# Fitting an antibody Fv to Stage III sporulation protein D

This site on Stage III sporulation protein D, from Eubacteriales, is a mostly helical surface where alanines, valines and aromatic rings lie among charged and polar side chains. An antibody has to cover the nonpolar patches while leaving their polar neighbours either a partner or access to water. All structures and binding outcomes here are predictions, with no affinity measurements behind them.

Target sequence: MKESIKERVYQIAAYITESGATVRAAARVFDVSKSTVHSDMTVRLPLLDKGSARVVKAILNKNREERHIRGGESTKKKYGKMR

Starting Fv: VH: EVQLQQSGPELVKPGASVKMSCKASGYTFTLDYAHWVKQKPGQGLEWIGYIYVKSGYTKYNEKFKGKATLTSDKSSSTAYMELSSLTSEDSAVYYCARGSSMAYWGQGTLVTVSA VL: DIVMTQSPATLSVTPGDRVSLSCRASQSVSSNLHWYRQKSHESPRLLIKYASESASGIPSRFSGSGSGSDFTLSINSVEPEDVGVYYCQNGRLYALTFGSGTKLEIK

Here is the predicted structure of the unmutated complex.
Amino acid sequence: MKESIKERVYQIAAYITESGATVRAAARVFDVSKSTVHSDMTVRLPLLDKGSARVVKAILNKNREERHIRGGESTKKKYGKMR
Amino acid sequence: EVQLQQSGPELVKPGASVKMSCKASGYTFTLDYAHWVKQKPGQGLEWIGYIYVKSGYTKYNEKFKGKATLTSDKSSSTAYMELSSLTSEDSAVYYCARGSSMAYWGQGTLVTVSA
Amino acid sequence: DIVMTQSPATLSVTPGDRVSLSCRASQSVSSNLHWYRQKSHESPRLLIKYASESASGIPSRFSGSGSGSDFTLSINSVEPEDVGVYYCQNGRLYALTFGSGTKLEIK
């Protein structure tokens, strides 16, 4: 794995774990595709640090579950839980 | 509360080496970067490198390769920097900063190189 | 390497002024740009992370904007305690340099 890819994987993982960011949000911050973020977190990160990969997976799963809440309820929860 | 404690000031002779430490307490970092930053008196900030404390993975500013060596002890959340072959140009305050965005800073370690 | 250019080098202001500090990157860093303030005889303090996100405990008068290669730190009403040197930093690869700094002083 190239050093530049390792650095990107660690940076994105740190951003997600520190902020609870979605794949879409991370893609915007780091100027990469959503599929790149997804591969970095699900394929590459476990090769570097399995513990961090489990934490990121939990955050991404929680974000996915919150999307399944009804729109109005989901919007209220998103803004009301940003405390 | 996250606190970063750096080792105390060092007065050393040219040609010697010095090893300083940066210990984090009050929080367990999931991704624990320890950055090192040099500041000569009256000058700006110069990034030396980082270590990912858990794995020992390092990245150096090219200028400091061969000068600085970064190591870590993950069990105590402590990062170390060793400076070798000291000259008067190495006299500075050395900061550690933790977190991916350097959210936490130590108090600095003053290194004075004097004949 | 990505060179970070800050302007102005020194900014003399009156308390209450609205000020803007510029940081330009030689290559795009997207939003991976951080701002720090260093008061005299103190460690640097993170103000803004990822171009526009406020760090914990930072007064609302500080804000950041920009993406790519042009970034601005704004202080909407300068206070006497804001005296210090302001640095931007490329965080994209954790690599490289801080900007040379902008010294903020009171007239």

Numbering runs sequentially along each chain and follows no antibody scheme. Antibody residues are marked heavy or light. The starting Fv is the first lead, and each mutant is made from the current lead and compared with it.

## Heavy Y52→L

Heavy Y52, in CDR-H2, rests against target Y10 and hydrogen-bonds to target D49 and S52. With leucine here, predicted binding is improved, and the mutant becomes the current lead.

Leucine keeps the contact with target Y10 and gives up the hydrogen bonds. Nonpolar contact with that ring seems to be what matters, and the tyrosine hydroxyl may not repay the cost of taking polar groups out of water.

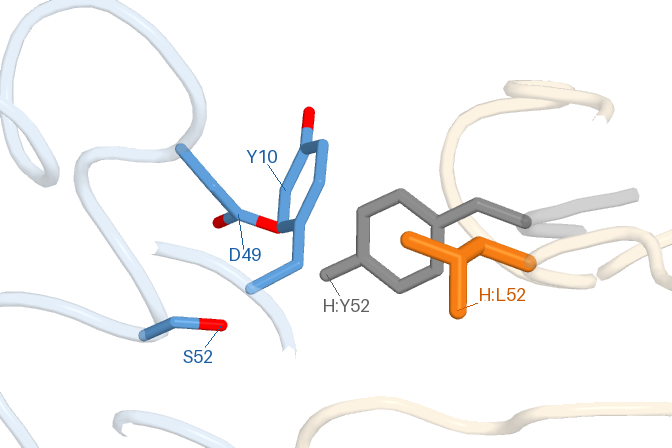
Heavy Y52→L is shown with the old side chain in gray, the new one in orange, and target Y10, D49 and S52 in blue. Each close-up shows one of several predicted models, with close polar atoms joined by dashes; some don't hold up in repeat predictions, and the text doesn't count them.

## Heavy Y33→D + light S31→Q

Heavy Y33, in CDR-H1, covers target A14. Light S31, in CDR-L1, touches target V29, and their backbones share a hydrogen bond. Computed binding goes down, so neither mutation is kept.

The antibody adopts a different pose. Heavy D33 contacts and hydrogen-bonds to target Q11 but sits near the negative charge of target E7, while light Q31 finds no lasting partner. Charge repulsion and lost nonpolar contact are both plausible costs, but the effects of the two mutations cannot be separated.

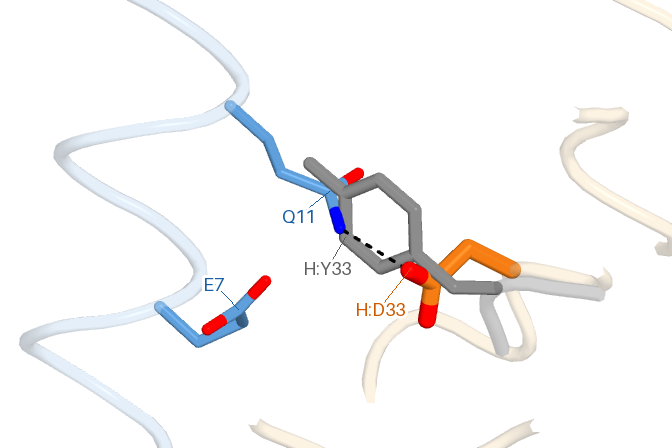
Heavy Y33→D appears beside target E7 and Q11, with the old binder laid onto the new pose.

## Heavy A103→G

Heavy A103 lies in CDR-H3 and has no persistent contact with the target. Predicted affinity increases when its methyl group is removed, and the glycine is carried forward.

Heavy G103 makes no stable contact either, and light Y94 loses its contacts with target S4 and E7. The contacts do not explain the gain. Glycine might let the loop settle more comfortably, but that is conjecture.

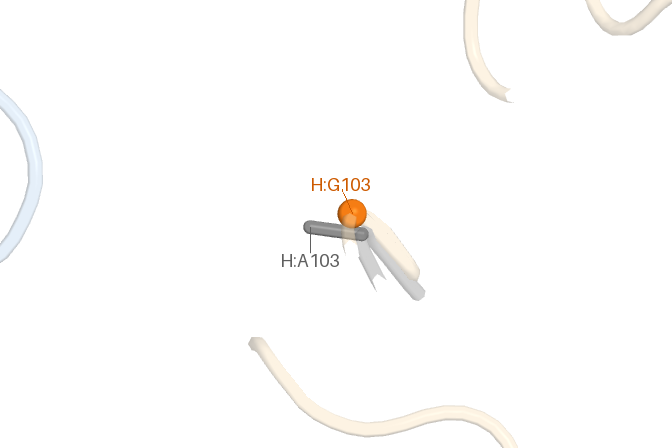
Heavy A103→G is shown with no target residue near enough to draw.

## Heavy S100→D

Heavy S100, in CDR-H3, hydrogen-bonds to target E18 through both its backbone and its side chain. The modelled interface deteriorates sharply with aspartate, and the current lead stands.

The mutant cannot be placed reliably on the target, so its contacts are unknown. A likely cause is that a hydroxyl able to donate a hydrogen bond to the glutamate has become a carboxylate that repels it.

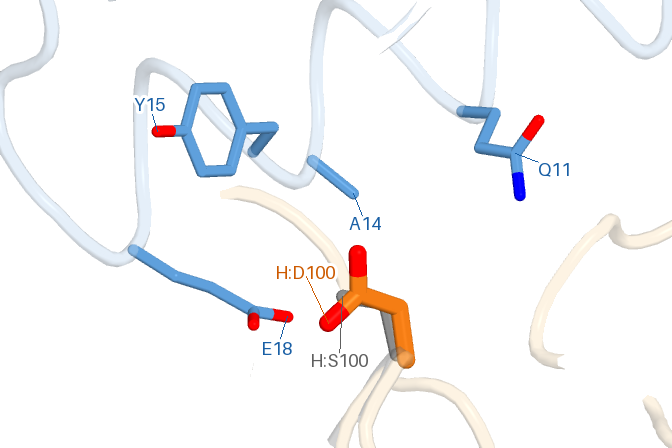
Heavy S100→D is laid onto the earlier design's pose, near target Q11, A14, Y15 and E18.

## Heavy L31→S + heavy V53→P

Heavy L31, in CDR-H1, nestles among target Y10, A13, A14 and S52, whereas heavy V53, in CDR-H2, has no regular target partner. Predicted affinity is far lower, and the pair is dropped.

No dependable pose emerges. Serine is probably too small and polar to cover the leucine's patch, and proline could distort CDR-H2 right beside heavy L52. Either or both could be responsible.

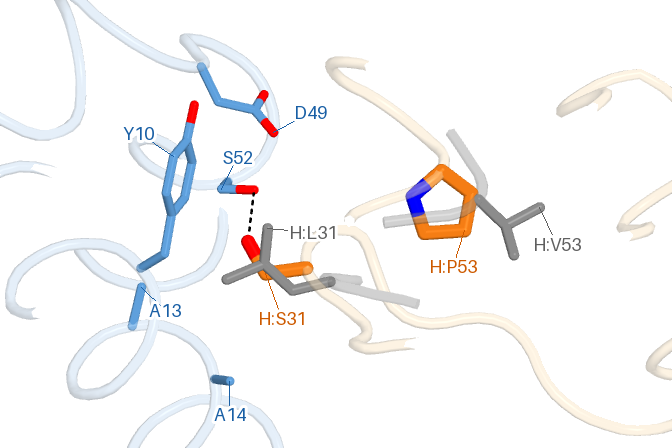
Heavy L31→S + heavy V53→P is shown with target Y10, A13, A14, D49 and S52.

## Heavy G99→P

Heavy G99, in CDR-H3, only grazes target E18. With proline, predicted binding is greatly reduced, so glycine stays.

The pose shifts, and the proline holds no contact with the target. Heavy S100 loses a hydrogen bond to target E18, heavy L31 parts from target Y10, and heavy T30 parts from target S52. Proline restricts the backbone and lacks an amide hydrogen, so it may reshape the loop enough to disturb contacts well beyond its own position.

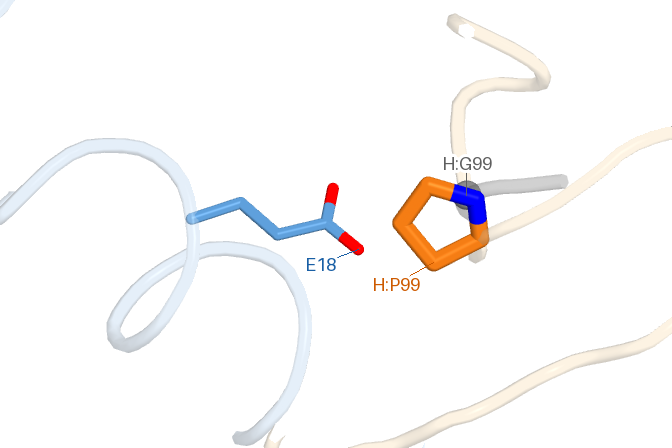
Heavy G99→P is drawn next to target E18.

## Heavy S101→D

Heavy S101, also in CDR-H3, makes only glancing contact with target E18. Computed binding goes down steeply, and the mutation is not kept.

The placement of the antibody is too uncertain to read contacts from. As at heavy position 100, an acid introduced near target E18 probably brings repulsion. Even a residue with little contact can lie within reach of a charge.

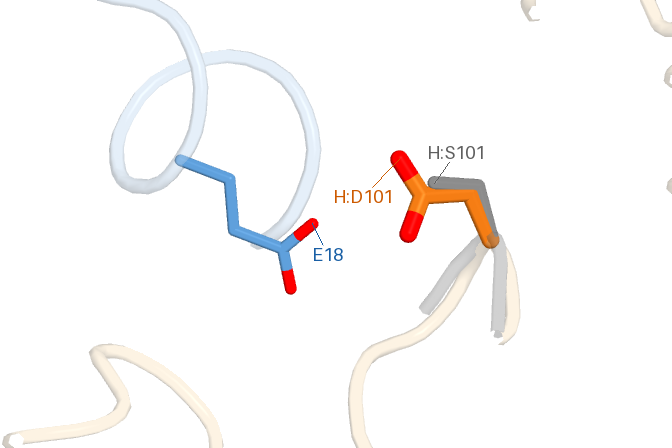
Heavy S101→D is overlaid on the earlier design's pose, beside target E18.

## Heavy L52→V

Heavy L52 leans on the ring of target Y10. Shortening it to valine makes predicted affinity much lower, and leucine remains in the current lead.

Valine has no sustained target contact. Elsewhere, heavy Y33 gains a hydrogen bond to the backbone of target Y10, and heavy T30 loses touch with target T17. Tyrosine and leucine both reach the ring, so this position appears to need length as well as nonpolar character.

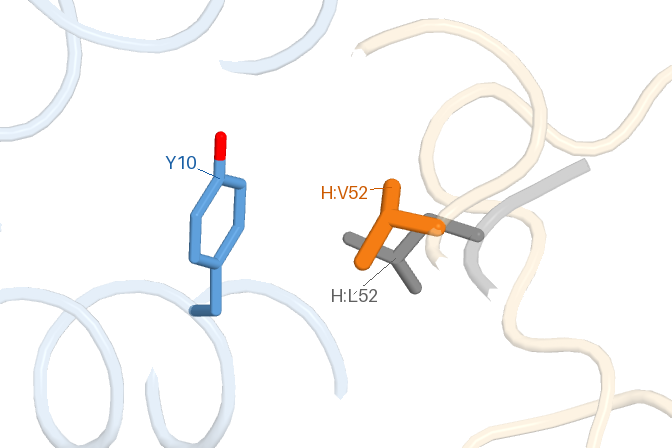
Heavy L52→V is shown with target Y10.

## Heavy Y33→F

Heavy Y33 lies against target A14, and this mutation removes only its hydroxyl. The modelled interface improves, making this mutant the current lead.

Phenylalanine keeps the same contact, so no new interaction accounts for the gain. A plain ring may suit the alanine's methyl group without the cost of dehydrating a hydroxyl. That reading also fits the aspartate tried here, although that mutant carries a second change.

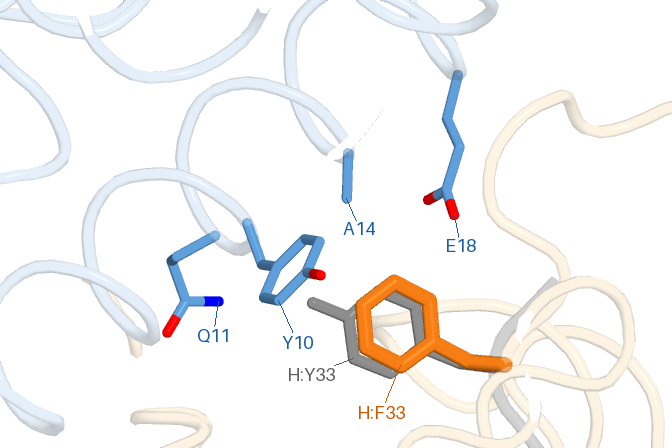
Heavy Y33→F appears among target Y10, Q11, A14 and E18.

## Light Y50→W + light G91→F

Light Y50, in CDR-L2, sits against target Y15, V29 and F30, while light G91, in CDR-L3, brushes target Q11. Predicted affinity decreases greatly with the two larger residues, and both are discarded.

Tryptophan meets the same partners as tyrosine, phenylalanine still only skims target Q11, and light L93 loses its contact with that glutamine. The added bulk finds no new partner and may crowd the loops, but the loss cannot be assigned to either mutation alone.

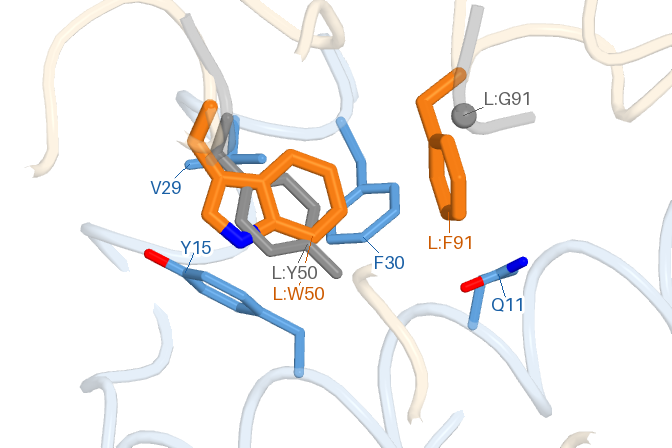
Light Y50→W + light G91→F is shown with target Q11, Y15, V29 and F30.

## Heavy S100→N

Heavy S100 holds target E18 through backbone and side-chain hydrogen bonds, and this time its replacement is neutral. Predicted binding is reduced, so serine is retained.

Asparagine keeps the backbone bond and adds contact with target A14, but the side-chain bond is gone. Together with the larger loss for aspartate, this suggests that the short hydroxyl is well placed for the glutamate and that a negative charge adds a further penalty.

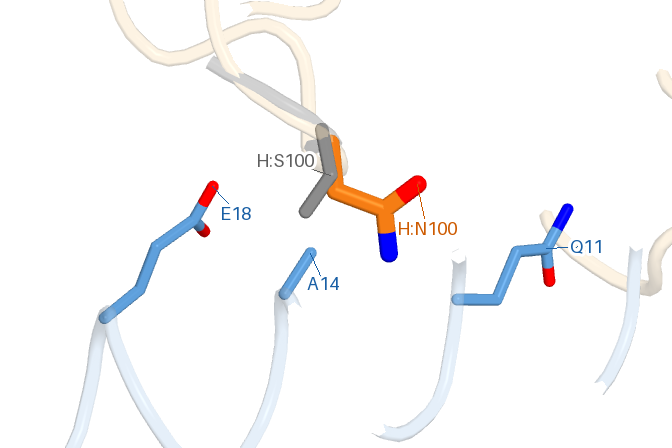
Heavy S100→N is drawn with target Q11, A14 and E18.

## Light Y94→T

In the current lead, light Y94 of CDR-L3 again lies along target S4 and E7. With threonine the modelled interface deteriorates severely, and the tyrosine stays.

Threonine scarcely reaches target E7 and Q11, and heavy Y57 loses its contact with target K6. The long aromatic side chain probably covers this end of the helix in a way that a short, branched one cannot.

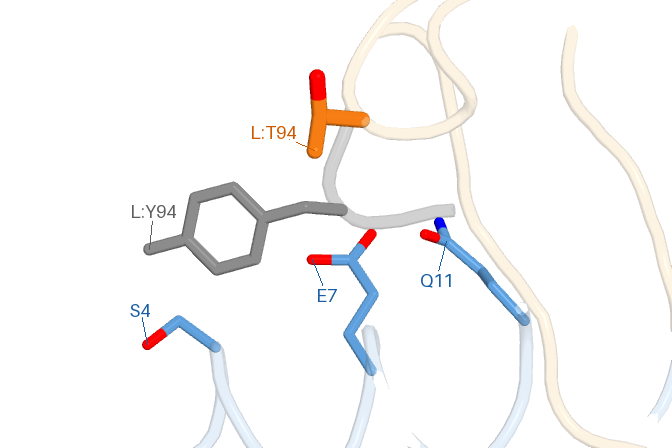
Light Y94→T appears beside target S4, E7 and Q11.

## Light S31→T

Light S31 touches target V29 and forms a backbone-to-backbone hydrogen bond with it. Predicted binding is essentially unchanged, and the current lead keeps serine.

Threonine also hydrogen-bonds to the backbone of target V29, though it no longer fits closely against that residue. Its extra methyl group seems to offer no net benefit.

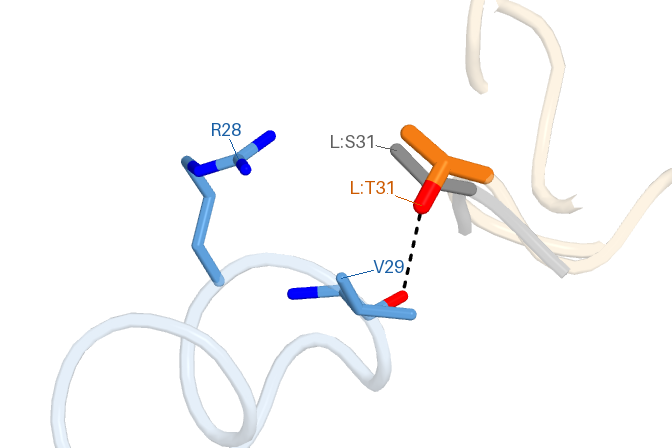
Light S31→T is shown near target R28 and V29.

## Light S30→A + light S31→R

Light S30, in CDR-L1, hydrogen-bonds to the backbone of target V29 and touches target F30. Light S31 has its own contact and backbone bond with target V29. Computed binding goes up, and both mutations enter the current lead.

Light A30 gives up the hydrogen bond and lies against target F30 and D31. Light R31 keeps the backbone bond and contacts both target R28 and V29, while light N32 gains contact with target F30. The broader contact may outweigh the repulsion between the neighbouring arginines, though this mutant alone cannot show which mutation matters.

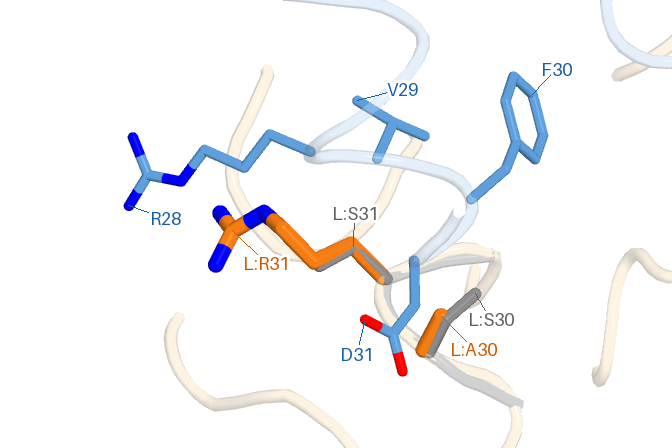
Light S30→A + light S31→R is drawn with target R28, V29, F30 and D31.

## Heavy Y57→K

Heavy Y57, in CDR-H2, hydrogen-bonds to target E3 and rests on target K6 and Y10. Predicted affinity stays about level, and the mutation is not adopted.

Lysine retains only the contact with target Y10, perhaps through its methylene chain. The tyrosine's other interactions may contribute little, or a positive charge on this acidic stretch may offset their loss.

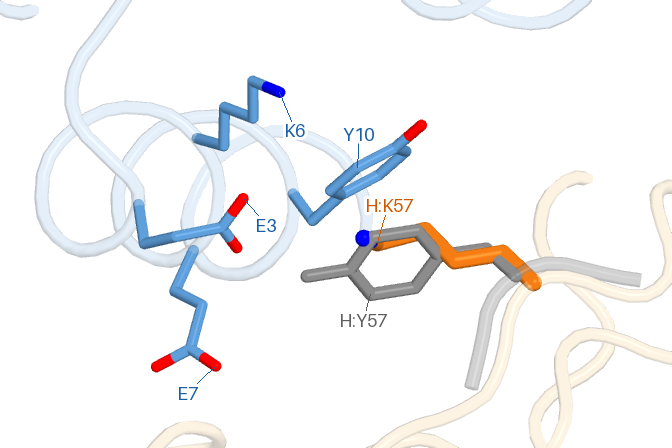
Heavy Y57→K appears with target E3, K6, E7 and Y10.

## Light A30→S

Light A30 touches target F30 and D31, and this mutation restores the original serine while leaving light R31 in place. Computed binding is about the same, so alanine stays.

Serine regains the hydrogen bond to the backbone of target V29 and still meets target F30, but light N32 loses its contact with that ring. The exchange looks roughly even, which points to light R31 as the main source of the pair's earlier gain.

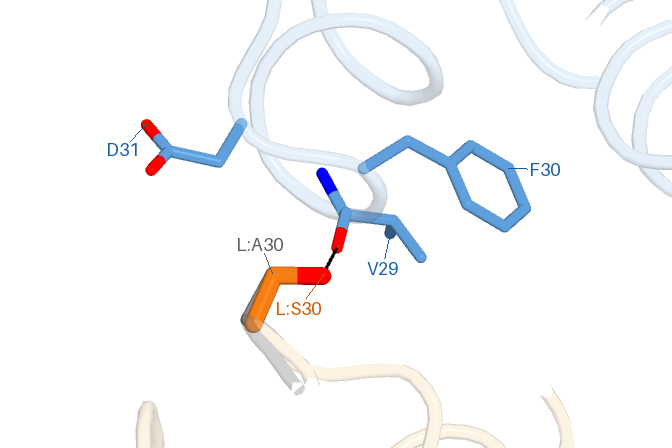
Light A30→S is shown beside target V29, F30 and D31.

## The final design

The best design overall carries heavy Y33→F + heavy Y52→L + heavy A103→G + light S30→A + light S31→R. Its predicted binding is greatly improved over the starting Fv, and its interface is modelled with confidence.

Final Fv: VH: EVQLQQSGPELVKPGASVKMSCKASGYTFTLDFAHWVKQKPGQGLEWIGYILVKSGYTKYNEKFKGKATLTSDKSSSTAYMELSSLTSEDSAVYYCARGSSMGYWGQGTLVTVSA VL: DIVMTQSPATLSVTPGDRVSLSCRASQSVARNLHWYRQKSHESPRLLIKYASESASGIPSRFSGSGSGSDFTLSINSVEPEDVGVYYCQNGRLYALTFGSGTKLEIK

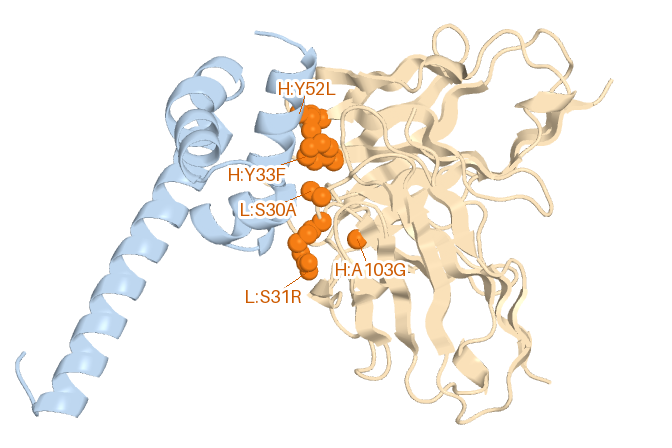
The whole final complex is shown with the target in pale blue, the antibody in pale orange, and side chains that differ from the start as orange spheres.

## What this target wants from a binder

Around target Y10, A13 and A14, the predictions favor nonpolar side chains with enough reach: leucine at heavy 52, phenylalanine at heavy 33 and probably leucine at heavy 31. Heavy 57 is more tolerant, accepting tyrosine or lysine against target Y10.

At target E18, they favor a small hydrogen-bond donor, serine, at heavy 100, flanked by glycine at heavy 99 and serine at heavy 101. Glycine is also preferred over alanine at heavy 103, for reasons the contacts do not reveal.

On the light chain, the favored arrangement has tyrosine at light 94 along target E7 and tyrosine at light 50 against target Y15, V29 and F30. Light N32 and the backbones of light G91 and L93 supply hydrogen bonds to target Q11. Arginine appears to suit light 31 despite the nearby target R28, while light 30 takes alanine or serine.

The predictions argue against acids near target E18, proline at heavy 99, and short branched residues at heavy 52 or light 94. Aspartate at heavy 33, proline at heavy 53 and extra bulk at light 50 and 91 are also suspect, though each is seen only alongside another mutation.